# Mutational analysis of a minibinder against a nucleotidyltransferase domain

The target is a polymerase beta nucleotidyltransferase domain-containing protein from Nitrospirota.

Target sequence: MKEQAFKELSGKLAGIFHKIEGVEFAYLFGSVARGNEFSFSDMDIAVYLRGKASLADELRLYSIIGRELKRDNIDLVILNNINNLMLLEDIVGYGRVVYDKNISLRKSFELRVLHDAIDFKYQRKVFAGR

Starting binder: QDEREIYLHALPILERAIRDANPRSERYERRSPSRPDRPGYVPRARAFRRRLRALRRLYRFAKKLLA

Co-folded model of the target and the binder:
Amino acid sequence: MKEQAFKELSGKLAGIFHKIEGVEFAYLFGSVARGNEFSFSDMDIAVYLRGKASLADELRLYSIIGRELKRDNIDLVILNNINNLMLLEDIVGYGRVVYDKNISLRKSFELRVLHDAIDFKYQRKVFAGR
Amino acid sequence: QDEREIYLHALPILERAIRDANPRSERYERRSPSRPDRPGYVPRARAFRRRLRALRRLYRFAKKLLA
């Protein structure tokens, strides 16, 4: 994705999330975030919600985002409910932040993901990375 | 705004997304190998399969609420 197109999409998503109660931060991830976008590629969006996230919350977000962006090719991930460390590391490590209402919470979340990934036998090079 | 109204608008979006995702998930699994050489990499076929499961969960939930 070209940087200007990303800025436009990021601004649109930020506007959507700003109007939704309880969105703490969000990422674009996957092929869109890495610049390997095709015109029909899925838009991979990860969202962290305040408090406990329900299936109703996920449905509401999916519906609002799809309506506002006029897209049906959205892959929505609710970060509060995810146990898949490989997916979480992809989001944290290669995703791009598009909305951040709570920087401290996001930084803490990213640290927990990195620590858990290392503990889970995920093999990173033996550098002081943590 | 009325939560029922949101769910009603979601149904056709979910139906179209499920229809479009299913062929891509199967086609990807048969034709494209995994990319395991990168940290945190999730295979593309597994990613589509995860998405399809999530969409179907949302669809069943929406239909249940509207029934």

All structures and effects reported here are computed predictions rather than measurements.

## 1. P39F, A47N and R51P

In the binder, loop residue P39 grazes target Y94, and A47 in helix 2 has no lasting contact. Nearby R51 forms a salt bridge with target D42, lies against N73 and D75, and hydrogen-bonds to the backbone of D72 and I74.

Together, the mutations seem to diminish predicted affinity, and the starting design is kept. The variant cannot be placed reliably. Proline would remove the polar contacts of R51 and could distort the helix, although no single mutation can be blamed.

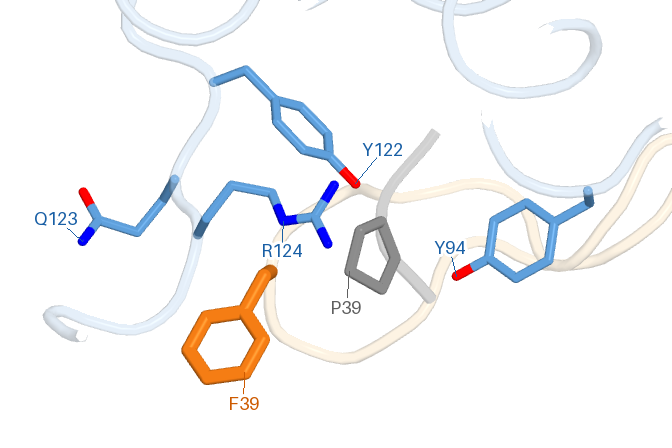
P39F is overlaid on the earlier pose near target Y94 and R124, with the old side chain gray, the new one orange and target residues blue. These views use one predicted model apiece and draw its polar contacts as dashes; some don't hold up in repeat predictions, and the text doesn't count them.

## 2. D20V

Binder D20, in helix 1, sits close to the similarly charged target D72.

There is reason to expect that D20V makes binding neither stronger nor weaker, and it is not adopted. Valine finds no regular partner, and relieving the apparent repulsion brings no evident gain.

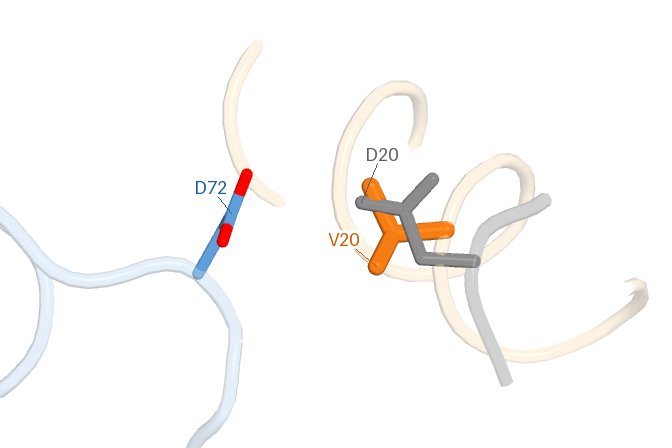
D20V is shown with target D72.

## 3. R24K

Binder R24, also in helix 1, forms a salt bridge with target D42.

If the binder undergoes R24K, its complex is predicted to form about as readily, so arginine stays. Lysine keeps the charge but not the salt bridge, which suggests that the pairing matters little in this pose.

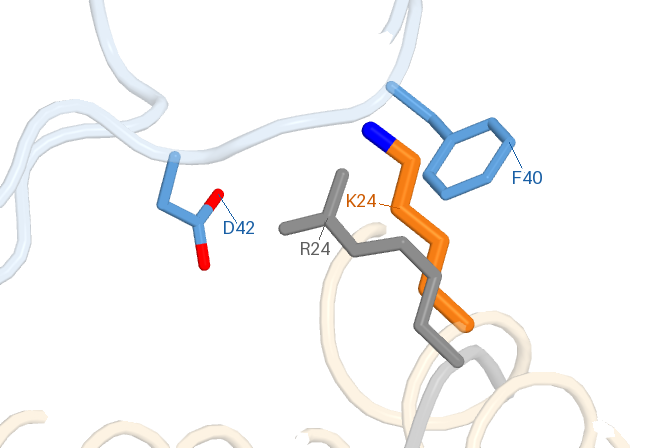
R24K is shown with target F40 and D42.

## 4. H9Q

Binder H9, in helix 1, has no persistent contact with the target.

Modelled affinity improves with H9Q, and this variant becomes the best design so far. Glutamine brushes target S63 and R67, and the backbone of binder I6 gains a hydrogen bond to S63. A flexible, neutral side chain may let helix 1 settle more closely against this polar patch.

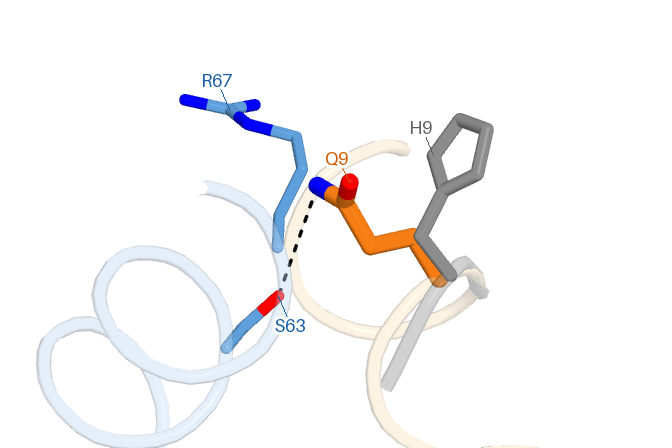
H9Q is shown with target S63 and R67.

## 5. R24K, P39Y and F61N

Binder R24 pairs with target D42, while loop residue P39 now has no regular partner. Binder F61, in helix 2, rests against target L55, A56 and L59.

The combination seems to diminish predicted affinity sharply and is discarded. No dependable pose emerges. Since R24K alone was tolerated earlier, suspicion falls on the other mutations, particularly the polar asparagine facing a hydrophobic patch.

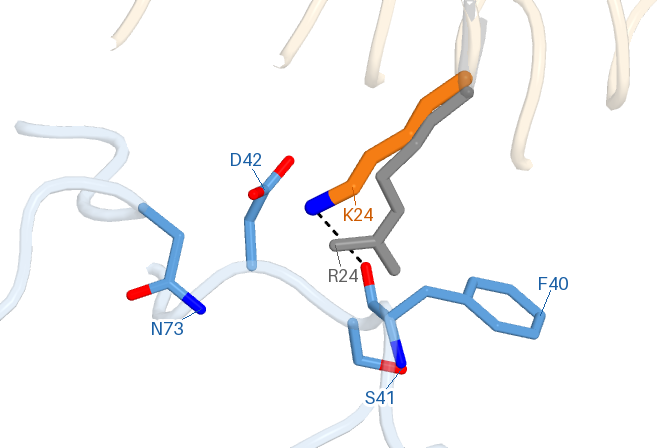
R24K is shown with target F40, S41, D42 and N73.

## 6. R16F, R46K and R50K

Binder R16, in helix 1, lies against target D72 and forms a salt bridge with it. In helix 2, R46 skims target M86, and R50 pairs with target D75 while touching L87.

There is reason to expect that these mutations make binding much weaker, and none is retained. The model cannot settle on a complex. Both lysines conserve charge, whereas phenylalanine cannot pair with D72, making R16F a plausible but unisolated cause.

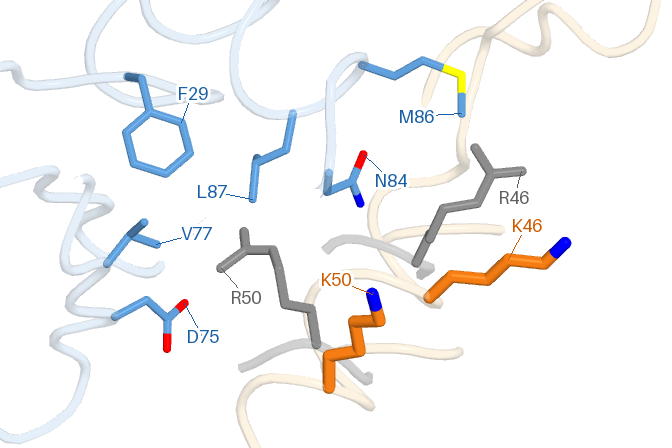
R50K and R46K are shown with target residues including D75, M86 and L87.

## 7. I6E, Q9D and L58F

In helix 1 of the binder, I6 leans on target R60 and bonds through its backbone to S63, while Q9 lightly contacts S63 and R67. Binder L58, in helix 2, nestles among target E58, L59 and Y62.

With these mutations, the complex is predicted to form far less readily, and the H9Q design stands. The variant has no reliable placement. Phenylalanine may crowd the site that leucine fills, but the effect of the new acidic residues cannot be separated from this.

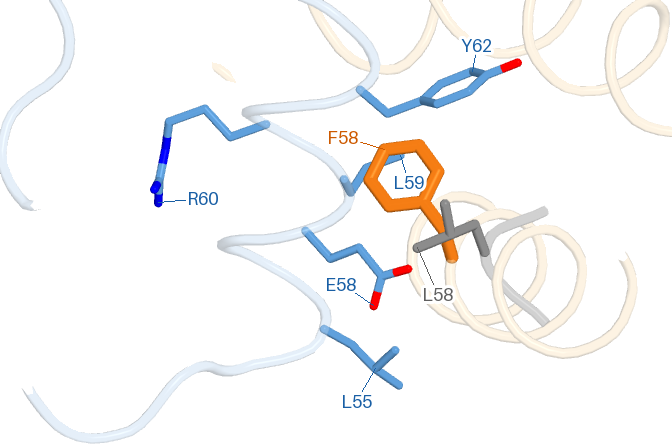
L58F is overlaid on the earlier pose beside target L55, E58, L59, R60 and Y62.

## 8. R57A

Binder R57, in helix 2, lies along target L55 and forms a salt bridge with target E58.

R57A weakens modelled affinity and is not kept here. Alanine reaches neither partner, although binder V42 gains contact with target M86 and L87. The arginine's contacts probably help support this particular pose.

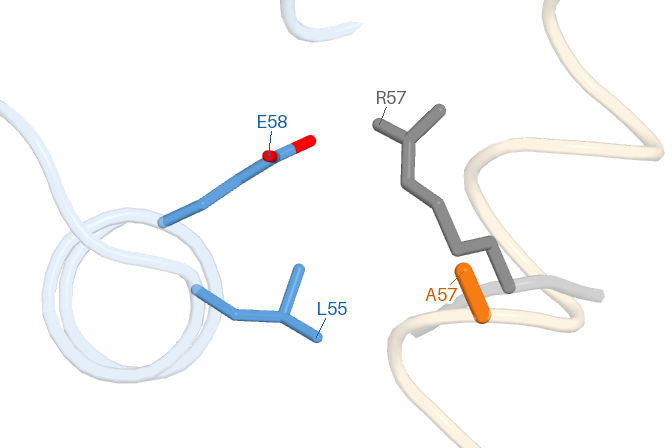
R57A is shown with target L55 and E58.

## 9. L14A

Binder L14, in helix 1, sits against the ring of target Y62.

L14A seems to diminish predicted affinity greatly, so leucine stays. No credible complex is obtained. Alanine is probably too short to cover the tyrosine, and it may also loosen the packing between the binder's helices.

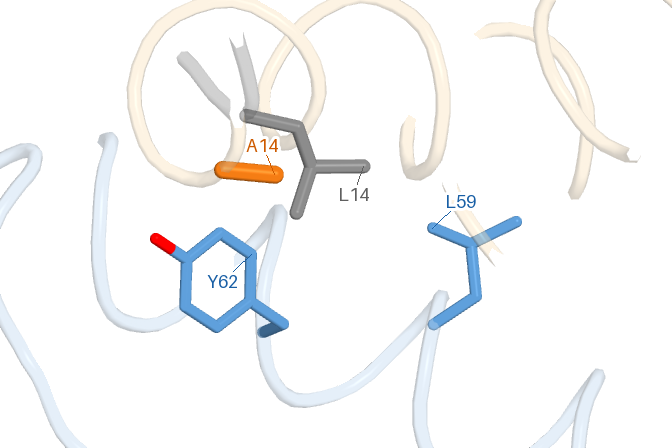
L14A is overlaid on the earlier pose beside target L59 and Y62.

## 10. F61G

The ring of binder F61 covers target L55, A56 and L59.

There is reason to expect that F61G makes binding far weaker, and it is rejected. The binder's position becomes uncertain. Glycine removes the hydrophobic contact and tends to destabilize helices. With variant 5, which also loses this ring, the result suggests that the position needs a large nonpolar side chain.

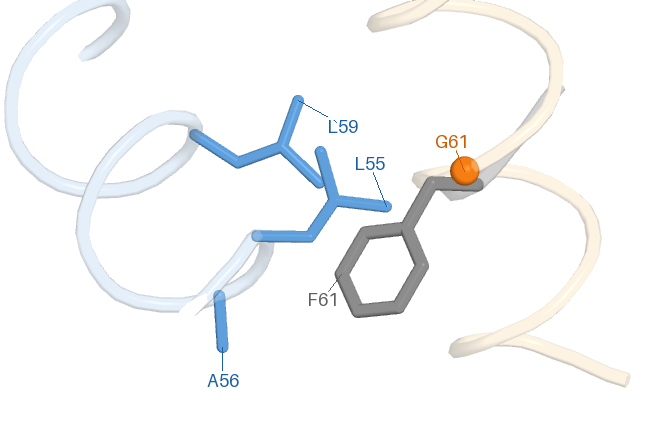
F61G is shown with target L55, A56 and L59.

## 11. P23A

Binder P23 lies in helix 1 and makes no sustained contact with the target.

If the binder undergoes P23A, its complex is predicted to form more readily, and the mutation joins H9Q in the best design so far. Alanine does not engage the target either, but contacts change elsewhere. Binder R51 gains a salt bridge with target D44 and gives up N73 and the I74 backbone, while binder D20 is no longer close to target D72. The benefit is probably indirect, since alanine suits a helix better than proline does.

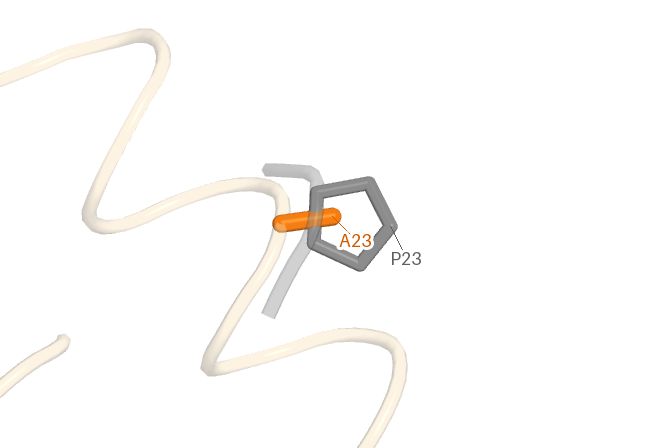
P23A is shown with no target residue near enough to draw.

## 12. R51D

Binder R51 now forms a salt bridge with target D44 and lies against D75.

R51D severely weakens modelled affinity and is dropped. The variant yields no trustworthy pose. Reversing the charge beside these target aspartates likely turns attraction into repulsion. Variant 1, which also removes this arginine, is consistent with its importance.

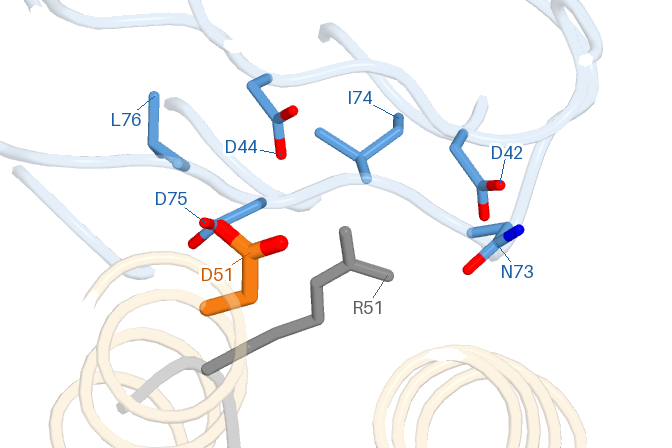
R51D is overlaid on the earlier pose among target residues including D42, D44 and D75.

## 13. Y7F, R50E and R57A

Binder Y7, in helix 1, touches target L59. In helix 2, R50 pairs with target D75 and contacts L87, while R57 pairs with target E58 and contacts L55.

The set seems to enhance predicted affinity substantially, and all three mutations enter the best design so far. The pose shifts. Binder F7 meets target A56 as well as L59, E50 hydrogen-bonds to target N84, and A57 has no regular partner. Binder I13 gains contact with target I74, and binder R16 gains a salt bridge with target D42 and contact with N73. Binder R51 loses target D44, and binder L55 leaves target Y62.

Phenylalanine may suit the nonpolar patch better than tyrosine, and shedding the arginines may free the binder to reseat. No mutation can be credited individually, and the unfavorable result for R57A alone shows that context matters.

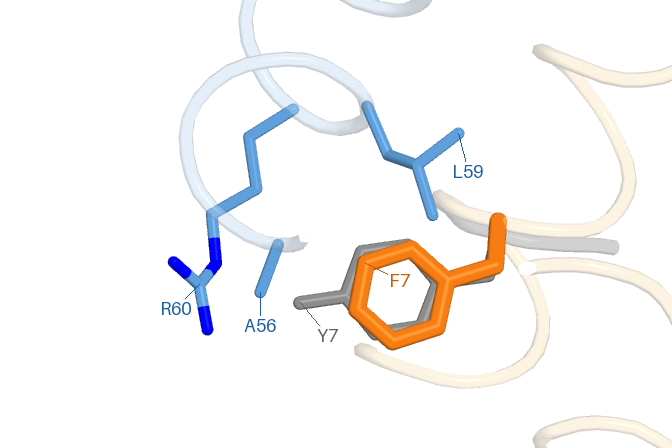
Y7F is shown with target A56, L59 and R60.

## 14. D20V

In the shifted pose, binder D20 lies near another acidic residue, target D42.

There is reason to expect that D20V makes binding weaker in this setting, so aspartate remains. Valine contacts target F40, and the backbone of binder A47 bonds to target N84. However, binder R16 loses its salt bridge with target D42, and binder A21 and R24 lose hydrogen bonds to target F40 and S39, respectively. These contacts belong to the shifted pose, which may explain why the same mutation was neutral in variant 2.

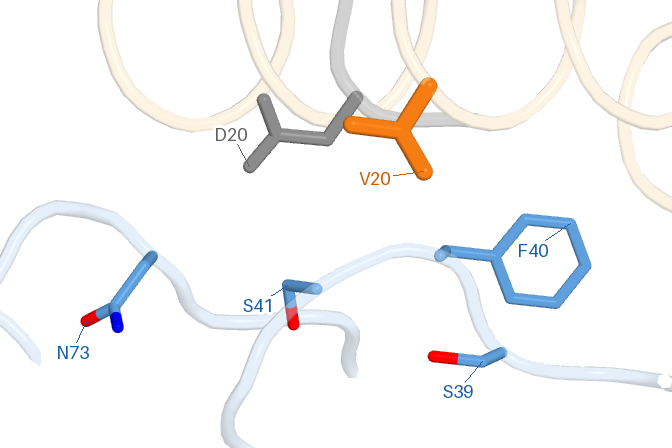
D20V is shown with target S39, F40, S41 and N73.

## 15. P39L

Binder P39, in the loop, now makes glancing contact with target R124.

With P39L, the complex is predicted to form less readily, and proline is retained. Leucine finds no lasting partner. Binder I13 loses target I74, and binder A21 loses its backbone hydrogen bond with target F40. Proline may help shape the loop that positions the helices, though local contacts do not explain the result.

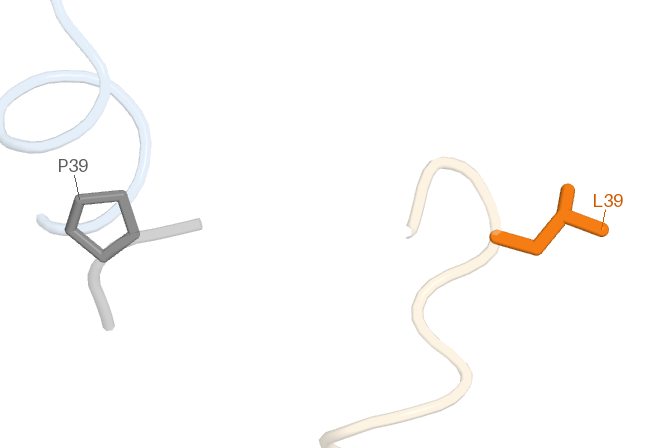
P39L is shown with the old binder overlaid on the new pose and no target residue within drawing range.

## 16. Y28G

Binder Y28, in helix 1, only brushes target N36 and S39.

Y28G markedly weakens modelled affinity and is not adopted. Glycine has no stable contact, and the binder takes a different pose. Such light contacts hardly account for the loss, so the likelier cause is a less stable helix or poorer packing within the binder.

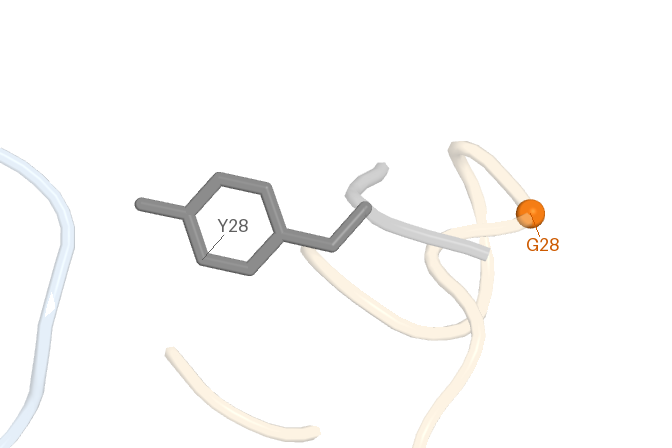
Y28G is shown with the old binder overlaid on the new pose and no target residue close enough to appear.

## 17. I6T, P43D and A47L

Binder I6 contacts target R60 and bonds through its backbone to S63. Binder P43, in the loop, has no regular partner, and A47 in helix 2 touches target F38.

These mutations seem to leave predicted affinity intact and are not carried forward. Binder T6 preserves the contacts of isoleucine, D43 touches target M86 and pairs with R124, and L47 reaches target F38, F40, N84 and L87. Binder Q9 also bonds to target R67, while binder R51 loses target V77. The added contacts bring no net gain, perhaps because of offsetting costs.

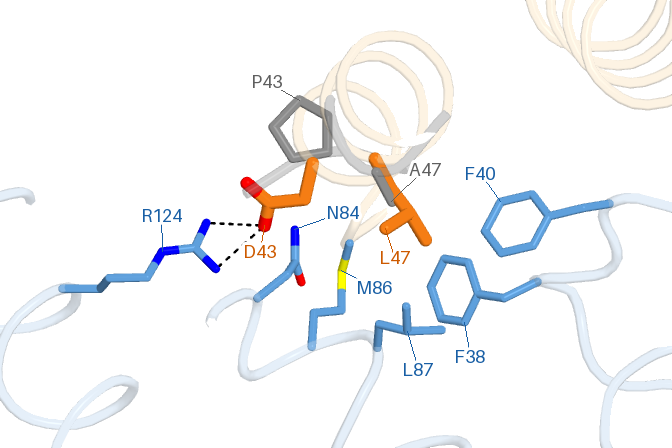
A47L and P43D are shown with target F38, F40, N84, M86, L87 and R124.

## 18. R24Q

Binder R24 now lies against target F40 and S41, hydrogen-bonds to S39 and the S41 backbone, and forms a salt bridge with D42.

There is reason to expect that R24Q makes binding weaker, so arginine is kept. Glutamine only rests against target S39 and F40. New hydrogen bonds from binder Q9 to target R67 and binder D20 to target S41 do not compensate. Arginine's reach and charge appear to matter more here than in the original pose, where lysine was tolerated.

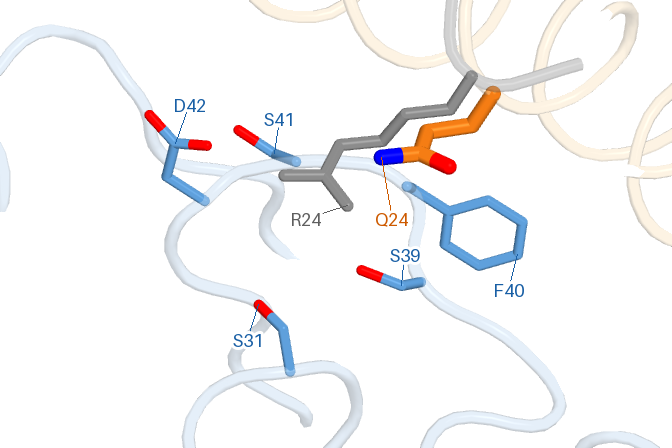
R24Q is shown with target S31, S39, F40, S41 and D42.

## 19. R24I, V42K and R44H

Binder R24 engages the target loop from S39 to D42, while V42 in the binder's loop has no consistent contact. Binder R44, in helix 2, lies against target E37, forming a salt bridge and a hydrogen bond to its backbone.

If the binder undergoes these mutations, its complex is predicted to form far less readily, and they are discarded. No convincing pose is found. Losing both arginines probably releases the target loop, though individual effects are unresolved.

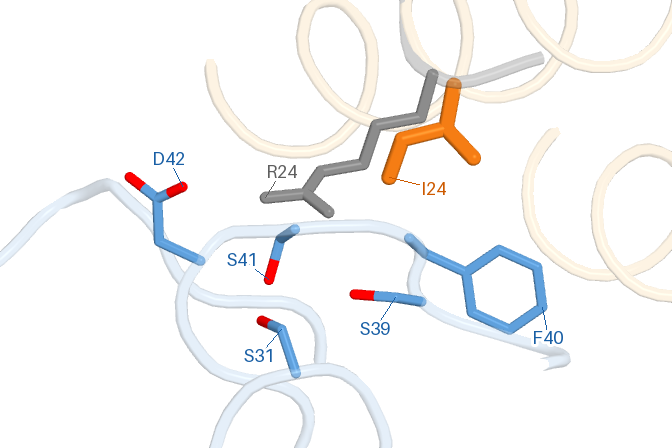
R24I is overlaid on the earlier pose beside target S31, S39, F40, S41 and D42.

## Final design and what the target favors

The best design overall is variant 13, carrying Y7F, H9Q, P23A, R50E and R57A. Its interface is modelled with confidence, and it is predicted to bind far better than the starting design.

Final binder: QDEREIFLQALPILERAIRDANARSERYERRSPSRPDRPGYVPRARAFRERLRALRALYRFAKKLLA

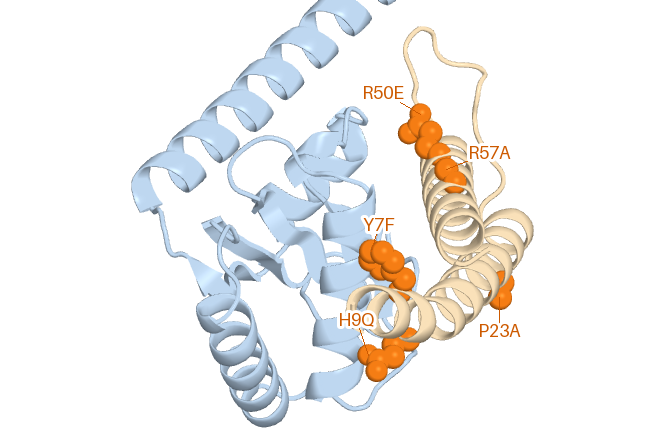
The final complex is shown with the target pale blue, the binder pale orange and the side chains changed from the start as orange spheres.

The predictions favor hydrophobic coverage of the target helix bearing L55, A56, L59 and Y62. Binder F7, I13, L14, L58, F61 and A62 provide it, with the clearest evidence for keeping bulk at positions 14 and 61. Along the same helix, binder E3 pairs with target R60, and a neutral, polar Q9 bonds to target S63.

At the target's acidic residues, the predictions favor well-placed arginines: binder R16 for target D42 and D72, R24 for D42, R44 for E37, and R51 for D75. Single mutations support R24 and R51 directly. Positive charge is not needed everywhere, since the final binder has E50 bonding to target N84 and alanine at position 57. Binder A47 and F48 add contact with target F38 and F40.

The predictions also favor alanine over proline at binder position 23 and, in the final pose, retaining D20, Y28 and P39 despite their scant direct contact. They disfavor an acid at position 51, trimming the hydrophobic anchors, and glycine at helical positions 28 and 61.